Researcher: The target is a phosphopantetheine-containing protein from Actinomycetes, or possibly one domain of it: MTTEDVEKELLHYIREEFLWGDENNELTVTTPLLEWGIIDSLRTALLLTWARERYGVHVSPAEVNSRNFRNVRCIAALVTAEIDQHAGEEIVR

The starting design is a minibinder of 89 residues: SVRYDRLFRANGGDRRRLAASQIERLKSLLRAARDPDVRAFLRFLIDLAEKGAAQYSRLIAAGRTREAEDFFYKVFDWIINMTPDLLNQ

This is the structural model for those sequences.
């Protein structure tokens, strides 16, 4: 799974879950999610829970910061890095 | 998770009590924490817990009970399991 694949899936998730499927929005991989209020603490946790279920990733506390969650590109880079480090990790609900 | 289930039972199966307990635990940790990064993450978790509890209450009031319970679990299971990671620095 490439970073670009993860970016596409993240864009889809954010549009469906936080923007009500609005395909006419200006959301891109560089859209400033925090600055525009598209995500906050609650939506970040929901997104990370979805990513854990989808990719089997565990994002450490040190990685939950405004730099890593600034936009989709940053989030995808974080997720892809965690996939590479923790591939095959068991998902427990 | 096992940790969530234990804490849920310890709070009498009452989600609002579990949330209040976790918020107080997080605030206590914040008062003791010195590392700016740890403090910033604890503030994030407190805000998350408060918003999560508020959203849970809104869903319950709207009669969306199953959705409220699933939502609460997702948020609070994550919070509960992130706290041990802070202590393993």
């Amino acid at each position: 799974m490439t970073t670009e694949d993860v970016e596409k899936e993240l864009l889809h998730y954010i549009r469906e879950e936080f923007l009500w499927g609005d395909e006419n929005n200006e959301l891109t991989v560089t859209t400033p999610l925090l600055e525009w209020g598209i995500i906050d603490s609650l939506r970040t946790a929901l997104l990370l829970t979805w990513a854990r279920e989808r990719y089997g990733v565990h994002v450490s506390p040190a990685e939950v910061n405004s730099r890593n969650f600034r936009n989709v590109r940053c989030i995808a880079a974080l997720v892809t890095a965690e996939i590479d480090q923790h591939a095959g990790e068991e998902i427990v609900r | 998770s096992v940790r969530y289930d234990r804490l849920f039972r310890a709070n009498g199966g009452d989600r609002r009590r579990l949330a209040a307990s976790q918020i107080e635990r997080l605030k206590s940790l914040l008062r003791a924490a010195r590392d700016p990064d740890v403090r910033a993450f604890l503030r994030f978790l407190i805000d998350l817990a408060e918003k999560g509890a508020a959203q849970y209450s809104r869903l319950i009031a709207a009669g969306r009970t199953r959705e409220a319970e699933d939502f609460f679990y997702k948020v609070f299971d994550w919070i509960i399991n992130m706290t041990p990671d802070l202590l393993n620095q």

Where do the two meet?

Modeller: Every structure and binding effect here is computed, not measured. The site includes a helical stretch of the target from Ser41 to Thr49 and a neighbouring patch around Pro61 and Val64.

From the binder's third helix, Phe41 rests on target Pro61 and Val64, and Phe44 on target Ser41, Thr44 and Val64. Binder Asp47 hydrogen-bonds to target Ser41, while binder Leu48 covers target Ser41, Leu42 and Ala45.

From the fourth helix, Phe71 meets target Leu42 and Leu46, Lys74 meets target Thr49, and Trp78 lies against target Ala45 and Leu48. Binder Met82, Asp85 and Leu86 gather around target Pro61. Each step is compared with the baseline, meaning the best design so far.

Researcher: What happens on swapping the binder's leucine 86 to tryptophan?

Modeller: Computed binding stays about level, so the baseline stands. Tryptophan lies against target Pro61 as leucine does, while binder Asp85 loses its contact with that proline. The larger ring system finds no additional partner.

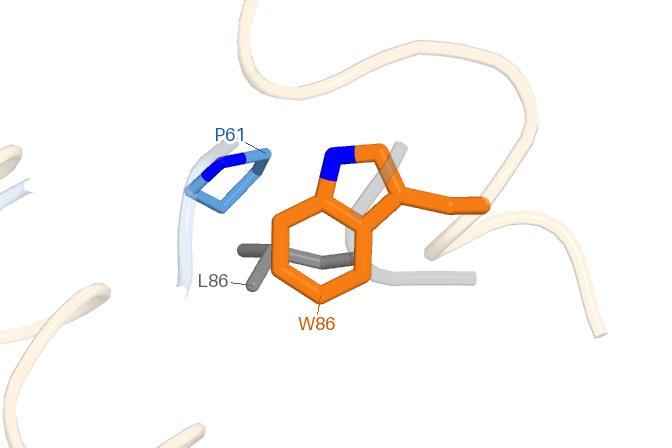
Leucine 86 to tryptophan, with the old side chain in gray, the new one in orange and target Pro61 in blue. Throughout, dashed lines are the polar contacts of just the one model drawn; the discussion ignores those that don't recur across predictions.

Researcher: And aspartate 47 to asparagine?

Modeller: The modelled interface deteriorates, and the swap is dropped. Aspartate hydrogen-bonds to target Ser41. Asparagine has a similar shape but no charge, and might be a poorer partner for that hydroxyl. The variant has no reliable placement on the target, though, so its contacts are unknown.

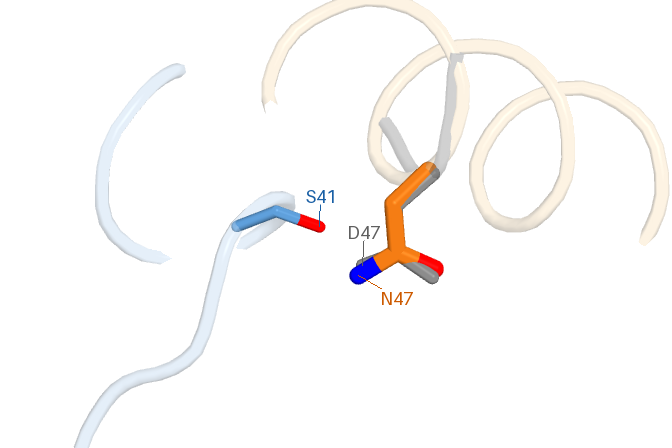
Aspartate 47 to asparagine beside target Ser41, with the variant laid onto the baseline's pose.

Researcher: What about aspartate 47 to serine?

Modeller: There is little change in computed binding, and aspartate stays. Serine's small hydroxyl could in principle also pair with target Ser41, but the pose is too uncertain to tell. The result suggests that a negative charge is not strictly required here.

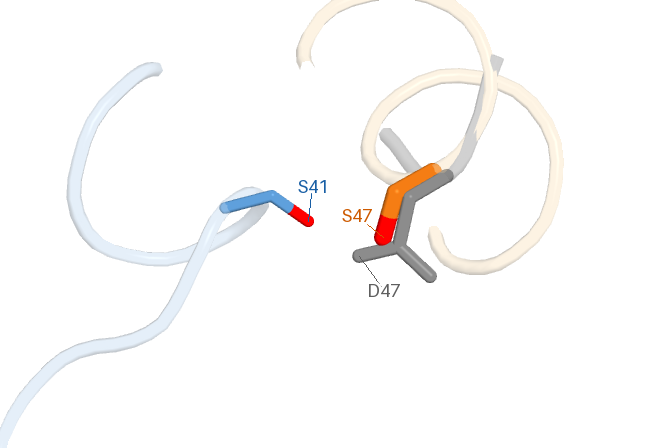
Aspartate 47 to serine, superimposed on the baseline's pose near target Ser41.

Researcher: How does leucine 86 to phenylalanine fare?

Modeller: The modelled interface is about as good as before, so leucine remains. Phenylalanine takes over the same contact with target Pro61. With tryptophan also making little difference, this position seems to accept several large hydrophobic side chains without rewarding an aromatic one.

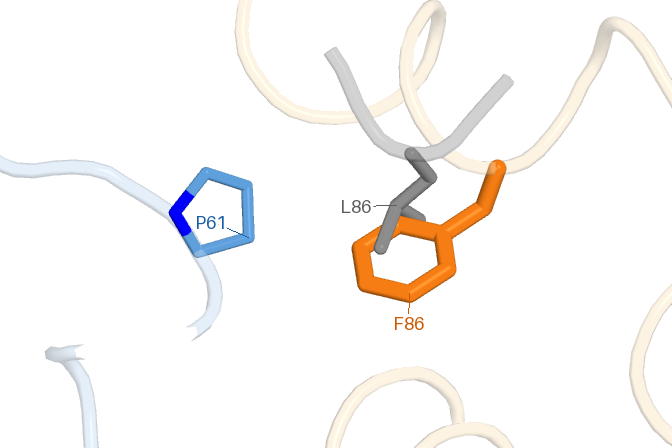
Leucine 86 to phenylalanine next to target Pro61.

Researcher: What does phenylalanine 71 to serine do?

Modeller: Computed binding goes down, and the baseline is kept. The phenyl ring lies against target Leu42 and Leu46, whose side chains offer nothing for a hydroxyl to bond with. Losing that hydrophobic cover is a plausible cause, although the serine variant cannot be placed with confidence.

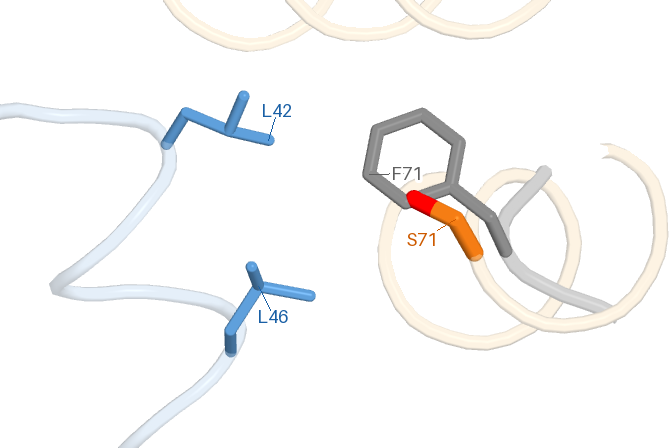
Phenylalanine 71 to serine, with target Leu42 and Leu46.

Researcher: Suppose the swap is phenylalanine 44 to leucine.

Modeller: Then the modelled interface deteriorates, so phenylalanine stays. Its ring spans target Ser41, Thr44 and Val64, linking the two parts of the site. Leucine is hydrophobic too, but may lack the reach or flat face to do that. No dependable pose is available to confirm it.

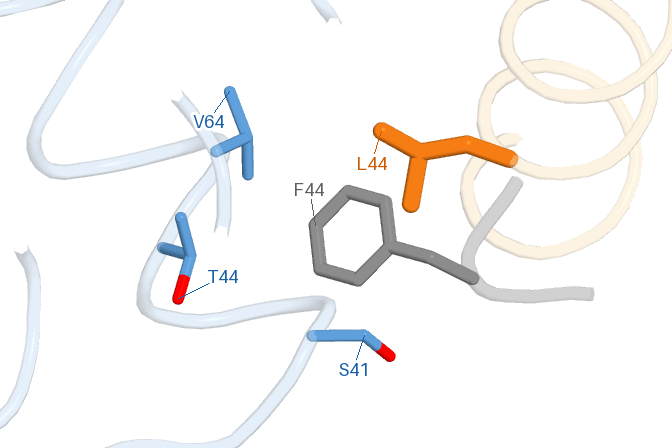
Phenylalanine 44 to leucine among target Ser41, Thr44 and Val64.

Researcher: And aspartate 47 to threonine?

Modeller: Computed binding goes down with this swap, which is set aside. The variant's position is uncertain, leaving the fate of the hydrogen bond to target Ser41 unknown. Since serine is tolerated, lost charge alone cannot explain the result. Threonine's branch next to the backbone may fit this helical position poorly.

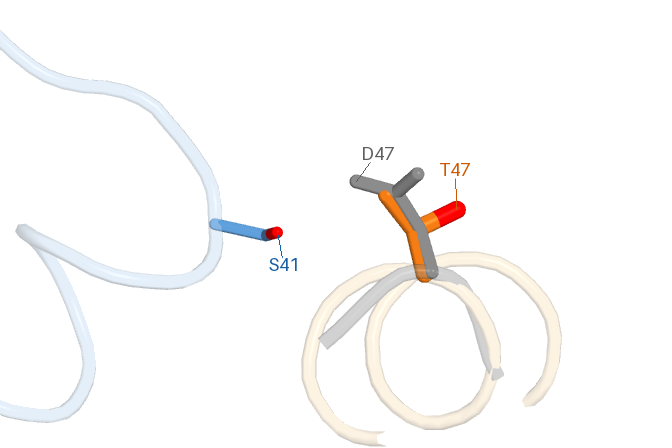
Aspartate 47 to threonine, overlaid on the baseline's pose beside target Ser41.

Researcher: What comes of aspartate 85 to tyrosine?

Modeller: The modelled interface deteriorates, and aspartate is retained. It sits against target Pro61, where a bulky ring may be hard to accommodate in place of a short acid. That is only an inference, because the variant does not settle into a trustworthy pose.

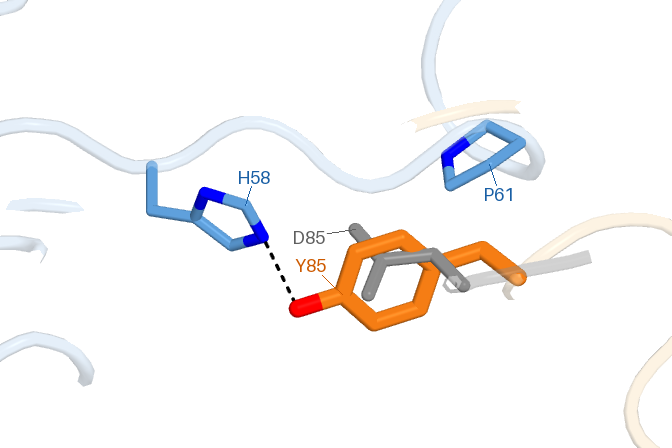
Aspartate 85 to tyrosine near target His58 and Pro61.

Researcher: How about phenylalanine 71 to isoleucine?

Modeller: Computed binding goes up, and this design becomes the baseline. Where phenylalanine rests on target Leu42 and Leu46, isoleucine only grazes Leu42. Elsewhere, binder Lys51 gains a contact with target Asp40, while binder Asp85 and Leu86 lose theirs with target Pro61.

These contacts do not clearly explain the gain. Taken with the serine result, it may mean that position 71 should be hydrophobic, but that a smaller side chain lets the binder seat itself better.

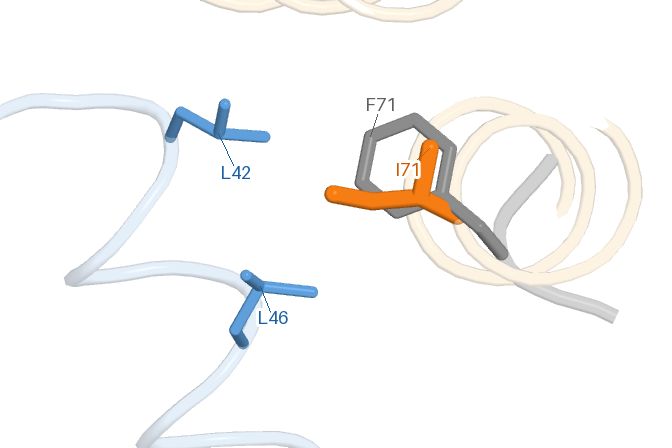
Phenylalanine 71 to isoleucine, shown with target Leu42 and Leu46.

Researcher: With Ile71 in place, what does proline 84 to valine do?

Modeller: The modelled interface improves greatly, and Val84 joins the baseline. Neither residue makes a lasting contact with the target, but the binder's neighbouring Asp85 and Leu86 regain their contacts with target Pro61. Proline lacks the backbone hydrogen that a helix uses for bonding and tends to bend it. Replacing it probably steadies this part of the fourth helix and presents those neighbours to the target.

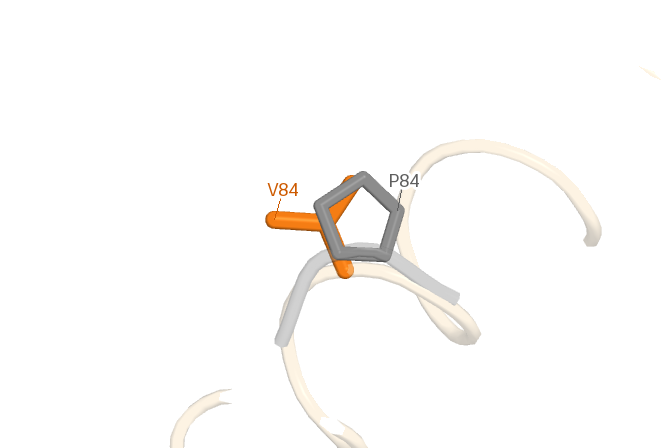
Proline 84 to valine, with no target residue near enough to be drawn.

Researcher: What about lysine 74 to tyrosine?

Modeller: That step sends computed binding down, so lysine stays. In the current baseline it lies along both Leu46 and Thr49 of the target, whereas tyrosine keeps only Thr49. Lysine's long, flexible hydrocarbon stem can serve as a packing surface, and apparently follows this patch better than a rigid ring.

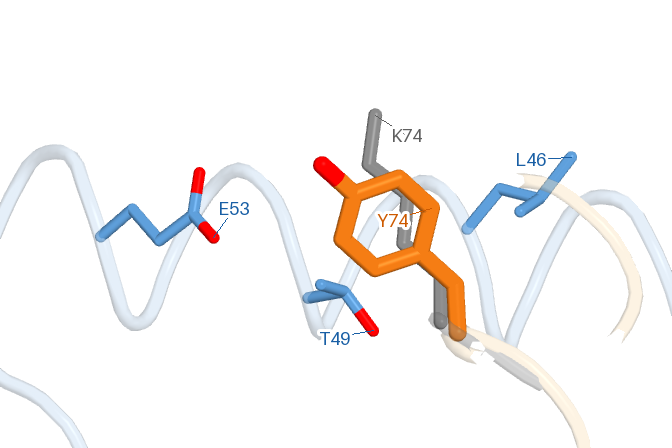
Lysine 74 to tyrosine, with target Leu46, Thr49 and Glu53.

Researcher: And arginine 64 to glutamate?

Modeller: Computed binding is essentially unchanged, and the swap is not carried forward. This binder residue sits in a loop and has no consistent contact with the target in either form, which probably explains why even reversing its charge matters so little.

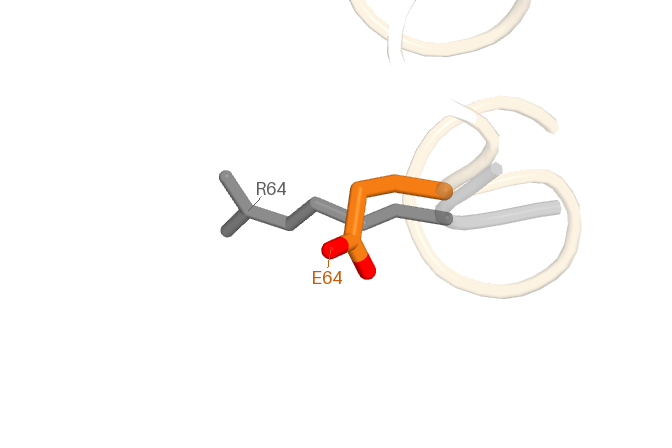
Arginine 64 to glutamate, with no target residue close enough to show.

Researcher: How does valine 75 to phenylalanine turn out?

Modeller: The modelled interface deteriorates sharply, and valine is kept. From the fourth helix, it lightly brushes target Leu42 and Leu46. A light contact need not mean spare room, and the much larger ring may crowd the interface or the binder's own helices. The variant's pose is too doubtful to show either.

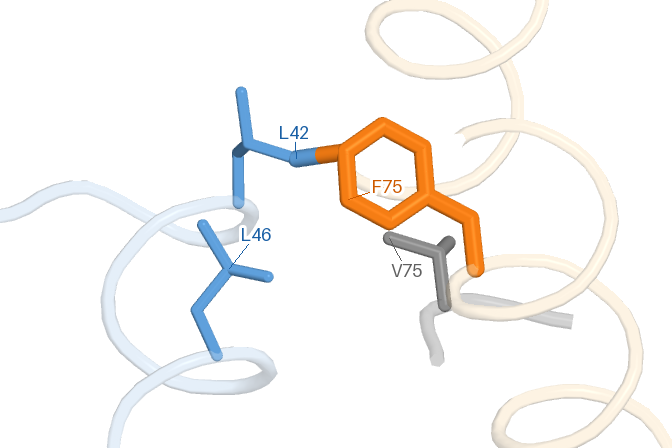
Valine 75 to phenylalanine beside target Leu42 and Leu46.

Researcher: What follows from methionine 82 to serine?

Modeller: Computed binding goes down a long way, so the baseline holds. Methionine lies across target Ser60 and Pro61, while serine hardly reaches the proline. Binder Lys51 also loses its contact with target Asp40. A short polar side chain seems unable to supply the packing needed here, and the effect may spread across the site.

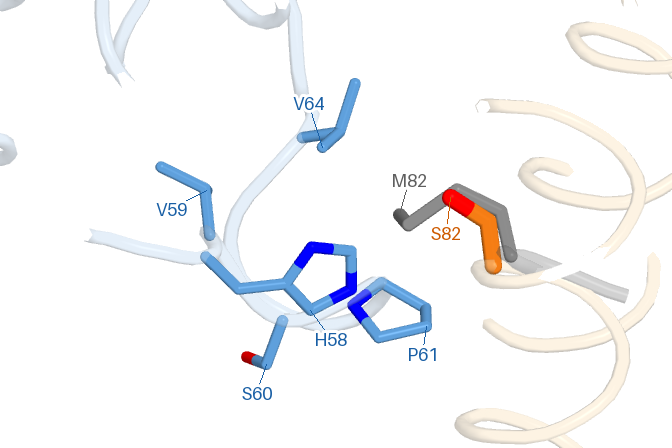
Methionine 82 to serine, facing target His58, Val59, Ser60, Pro61 and Val64.

Researcher: And methionine 82 to tyrosine?

Modeller: The modelled interface comes out about even, and methionine stays. Tyrosine gives up target Ser60 but keeps Pro61, adds His58 and Val59, and hydrogen-bonds to the Val59 backbone. Binder Ile71 also settles against target Leu42 and Leu46. In exchange, binder Lys74 loses its packing on target Thr49, and binder Trp78 loses a baseline contact with target Val64.

The gains and losses may cancel. Alongside serine, this suggests that position 82 needs enough size to cover Pro61, which either methionine or tyrosine provides.

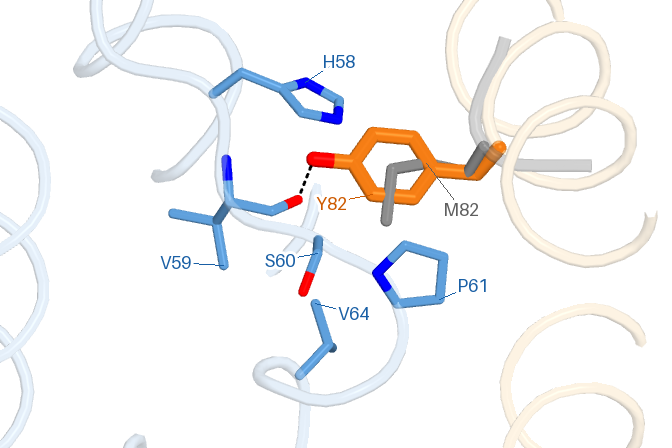
Methionine 82 to tyrosine, with target His58, Val59, Ser60, Pro61 and Val64.

Researcher: What does the binder's leucine 48 to alanine do?

Modeller: The modelled interface improves, and Ala48 enters the baseline with Ile71 and Val84. Leucine touches target Ser41, Leu42 and Ala45. Alanine touches only Ser41, but its backbone now hydrogen-bonds to that residue. Binder Asp47 also packs against Ser41, and binder Lys51 turns its simple contact with target Asp40 into a salt bridge while leaning on target Leu42.

Binder Gln55 loses target Leu42, and binder Trp78 loses target Val64. On balance, the smaller side chain probably lets the third helix approach closely enough for the polar pairs to form.

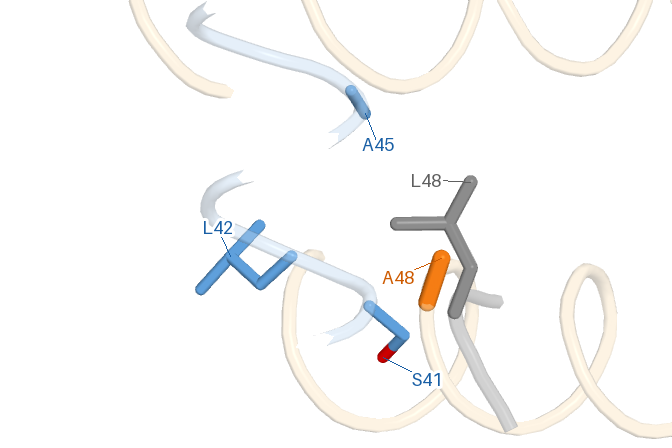
Leucine 48 to alanine in the binder, beside target Ser41, Leu42 and Ala45.

Researcher: What about phenylalanine 41 to asparagine?

Modeller: Computed binding holds roughly steady, and phenylalanine remains. Its ring contacts target Pro61 and Val64. Asparagine loses Val64, but stays against Pro61 and hydrogen-bonds to its backbone. The new polar bond may make up for the lost hydrophobic surface.

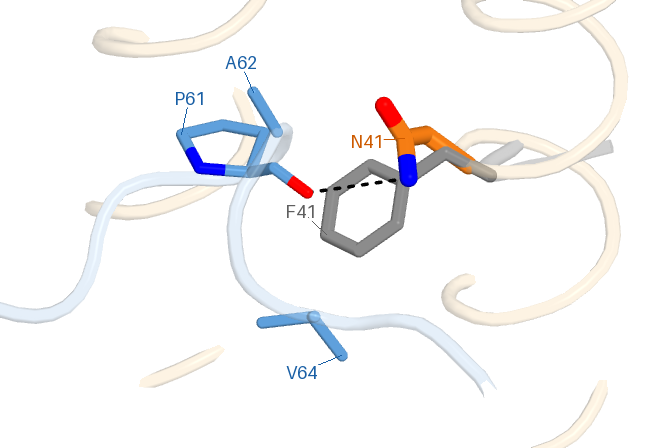
Phenylalanine 41 to asparagine near target Pro61, Ala62 and Val64.

Researcher: How does phenylalanine 44 to tyrosine compare?

Modeller: It makes no real difference to computed binding and is not adopted. The ring still meets target Ser41 and Thr44, losing Val64 while gaining a hydrogen bond to Thr44. Binder Trp78 picks up a contact with that threonine too. Since tyrosine is tolerated and leucine does worse, the aromatic ring seems to be what matters.

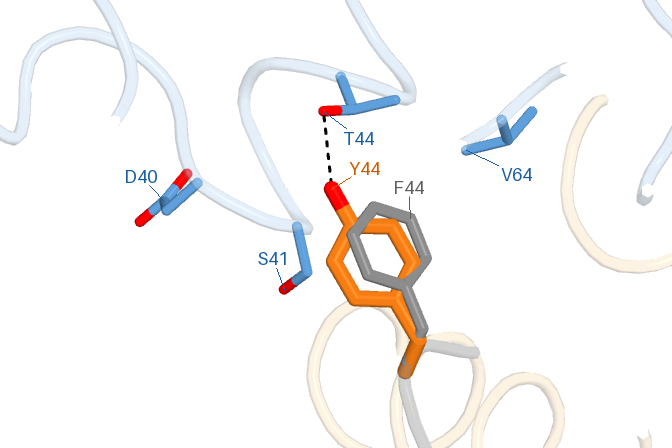
Phenylalanine 44 to tyrosine, with target Asp40, Ser41, Thr44 and Val64.

Researcher: And aspartate 77 to valine?

Modeller: Computed binding barely moves, leaving the baseline as it is. Aspartate, on the fourth helix, forms a salt bridge with target Arg52, whereas valine makes no persistent target contact. The bridge apparently adds little, perhaps because water competes well for both charges.

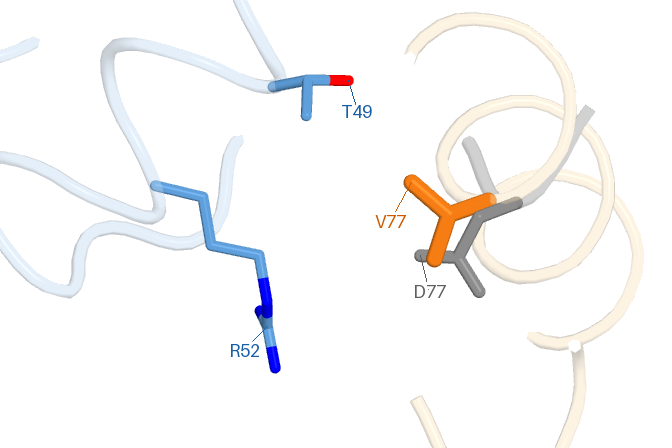
Aspartate 77 to valine beside target Thr49 and Arg52.

Researcher: Which design is best overall?

Modeller: The one combining phenylalanine 71 to isoleucine, proline 84 to valine and leucine 48 to alanine. Its computed binding is far above that of the starting design, and its interface is predicted with confidence.

Its sequence is: SVRYDRLFRANGGDRRRLAASQIERLKSLLRAARDPDVRAFLRFLIDAAEKGAAQYSRLIAAGRTREAEDIFYKVFDWIINMTVDLLNQ

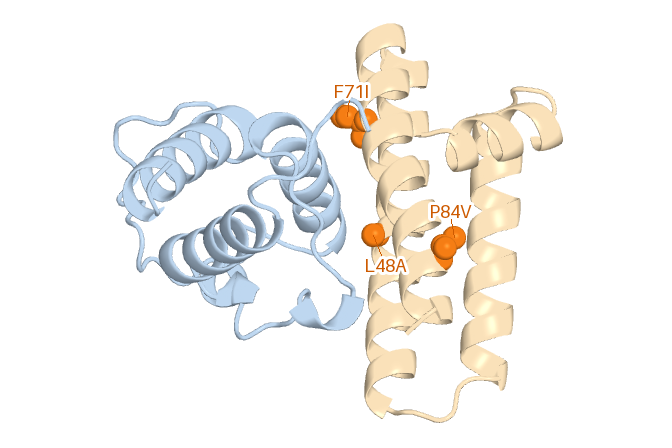
The whole final complex, with the target in pale blue, the binder in pale orange and the changed side chains Ala48, Ile71 and Val84 as orange spheres.

Researcher: So what does this target want from a binder?

Modeller: The predictions favor two helices that fit closely over its hydrophobic surface. On the binder's third helix, they favor an aromatic ring at 44, aspartate at 47 for target Ser41, and a small residue at 48, which accompanies a salt bridge from binder Lys51 to target Asp40. Serine seems tolerable at 47, though its pose is uncertain, and 41 accepts phenylalanine or asparagine against target Pro61.

On the fourth helix, they favor modest hydrophobic side chains at 71 and 75, with Val75 resting on target Leu42, Ala45 and Leu46 in the final model. They also favor lysine at 74 along target Leu46 and Thr49, a large residue at 82 over target Pro61, and valine over proline at 84. Binder Trp78 covers target Ala45 and Leu48, though no swap tests it, and binder Asp85 ends up hydrogen-bonded to target His58. An aromatic ring at 86 and the salt bridge at 77 appear to add little.

The predictions argue against serine at 71 or 82, aromatic rings at 74, 75 or 85, leucine at 44, and asparagine or threonine at 47. The largest computed losses come from enlarging 75 and shrinking 82.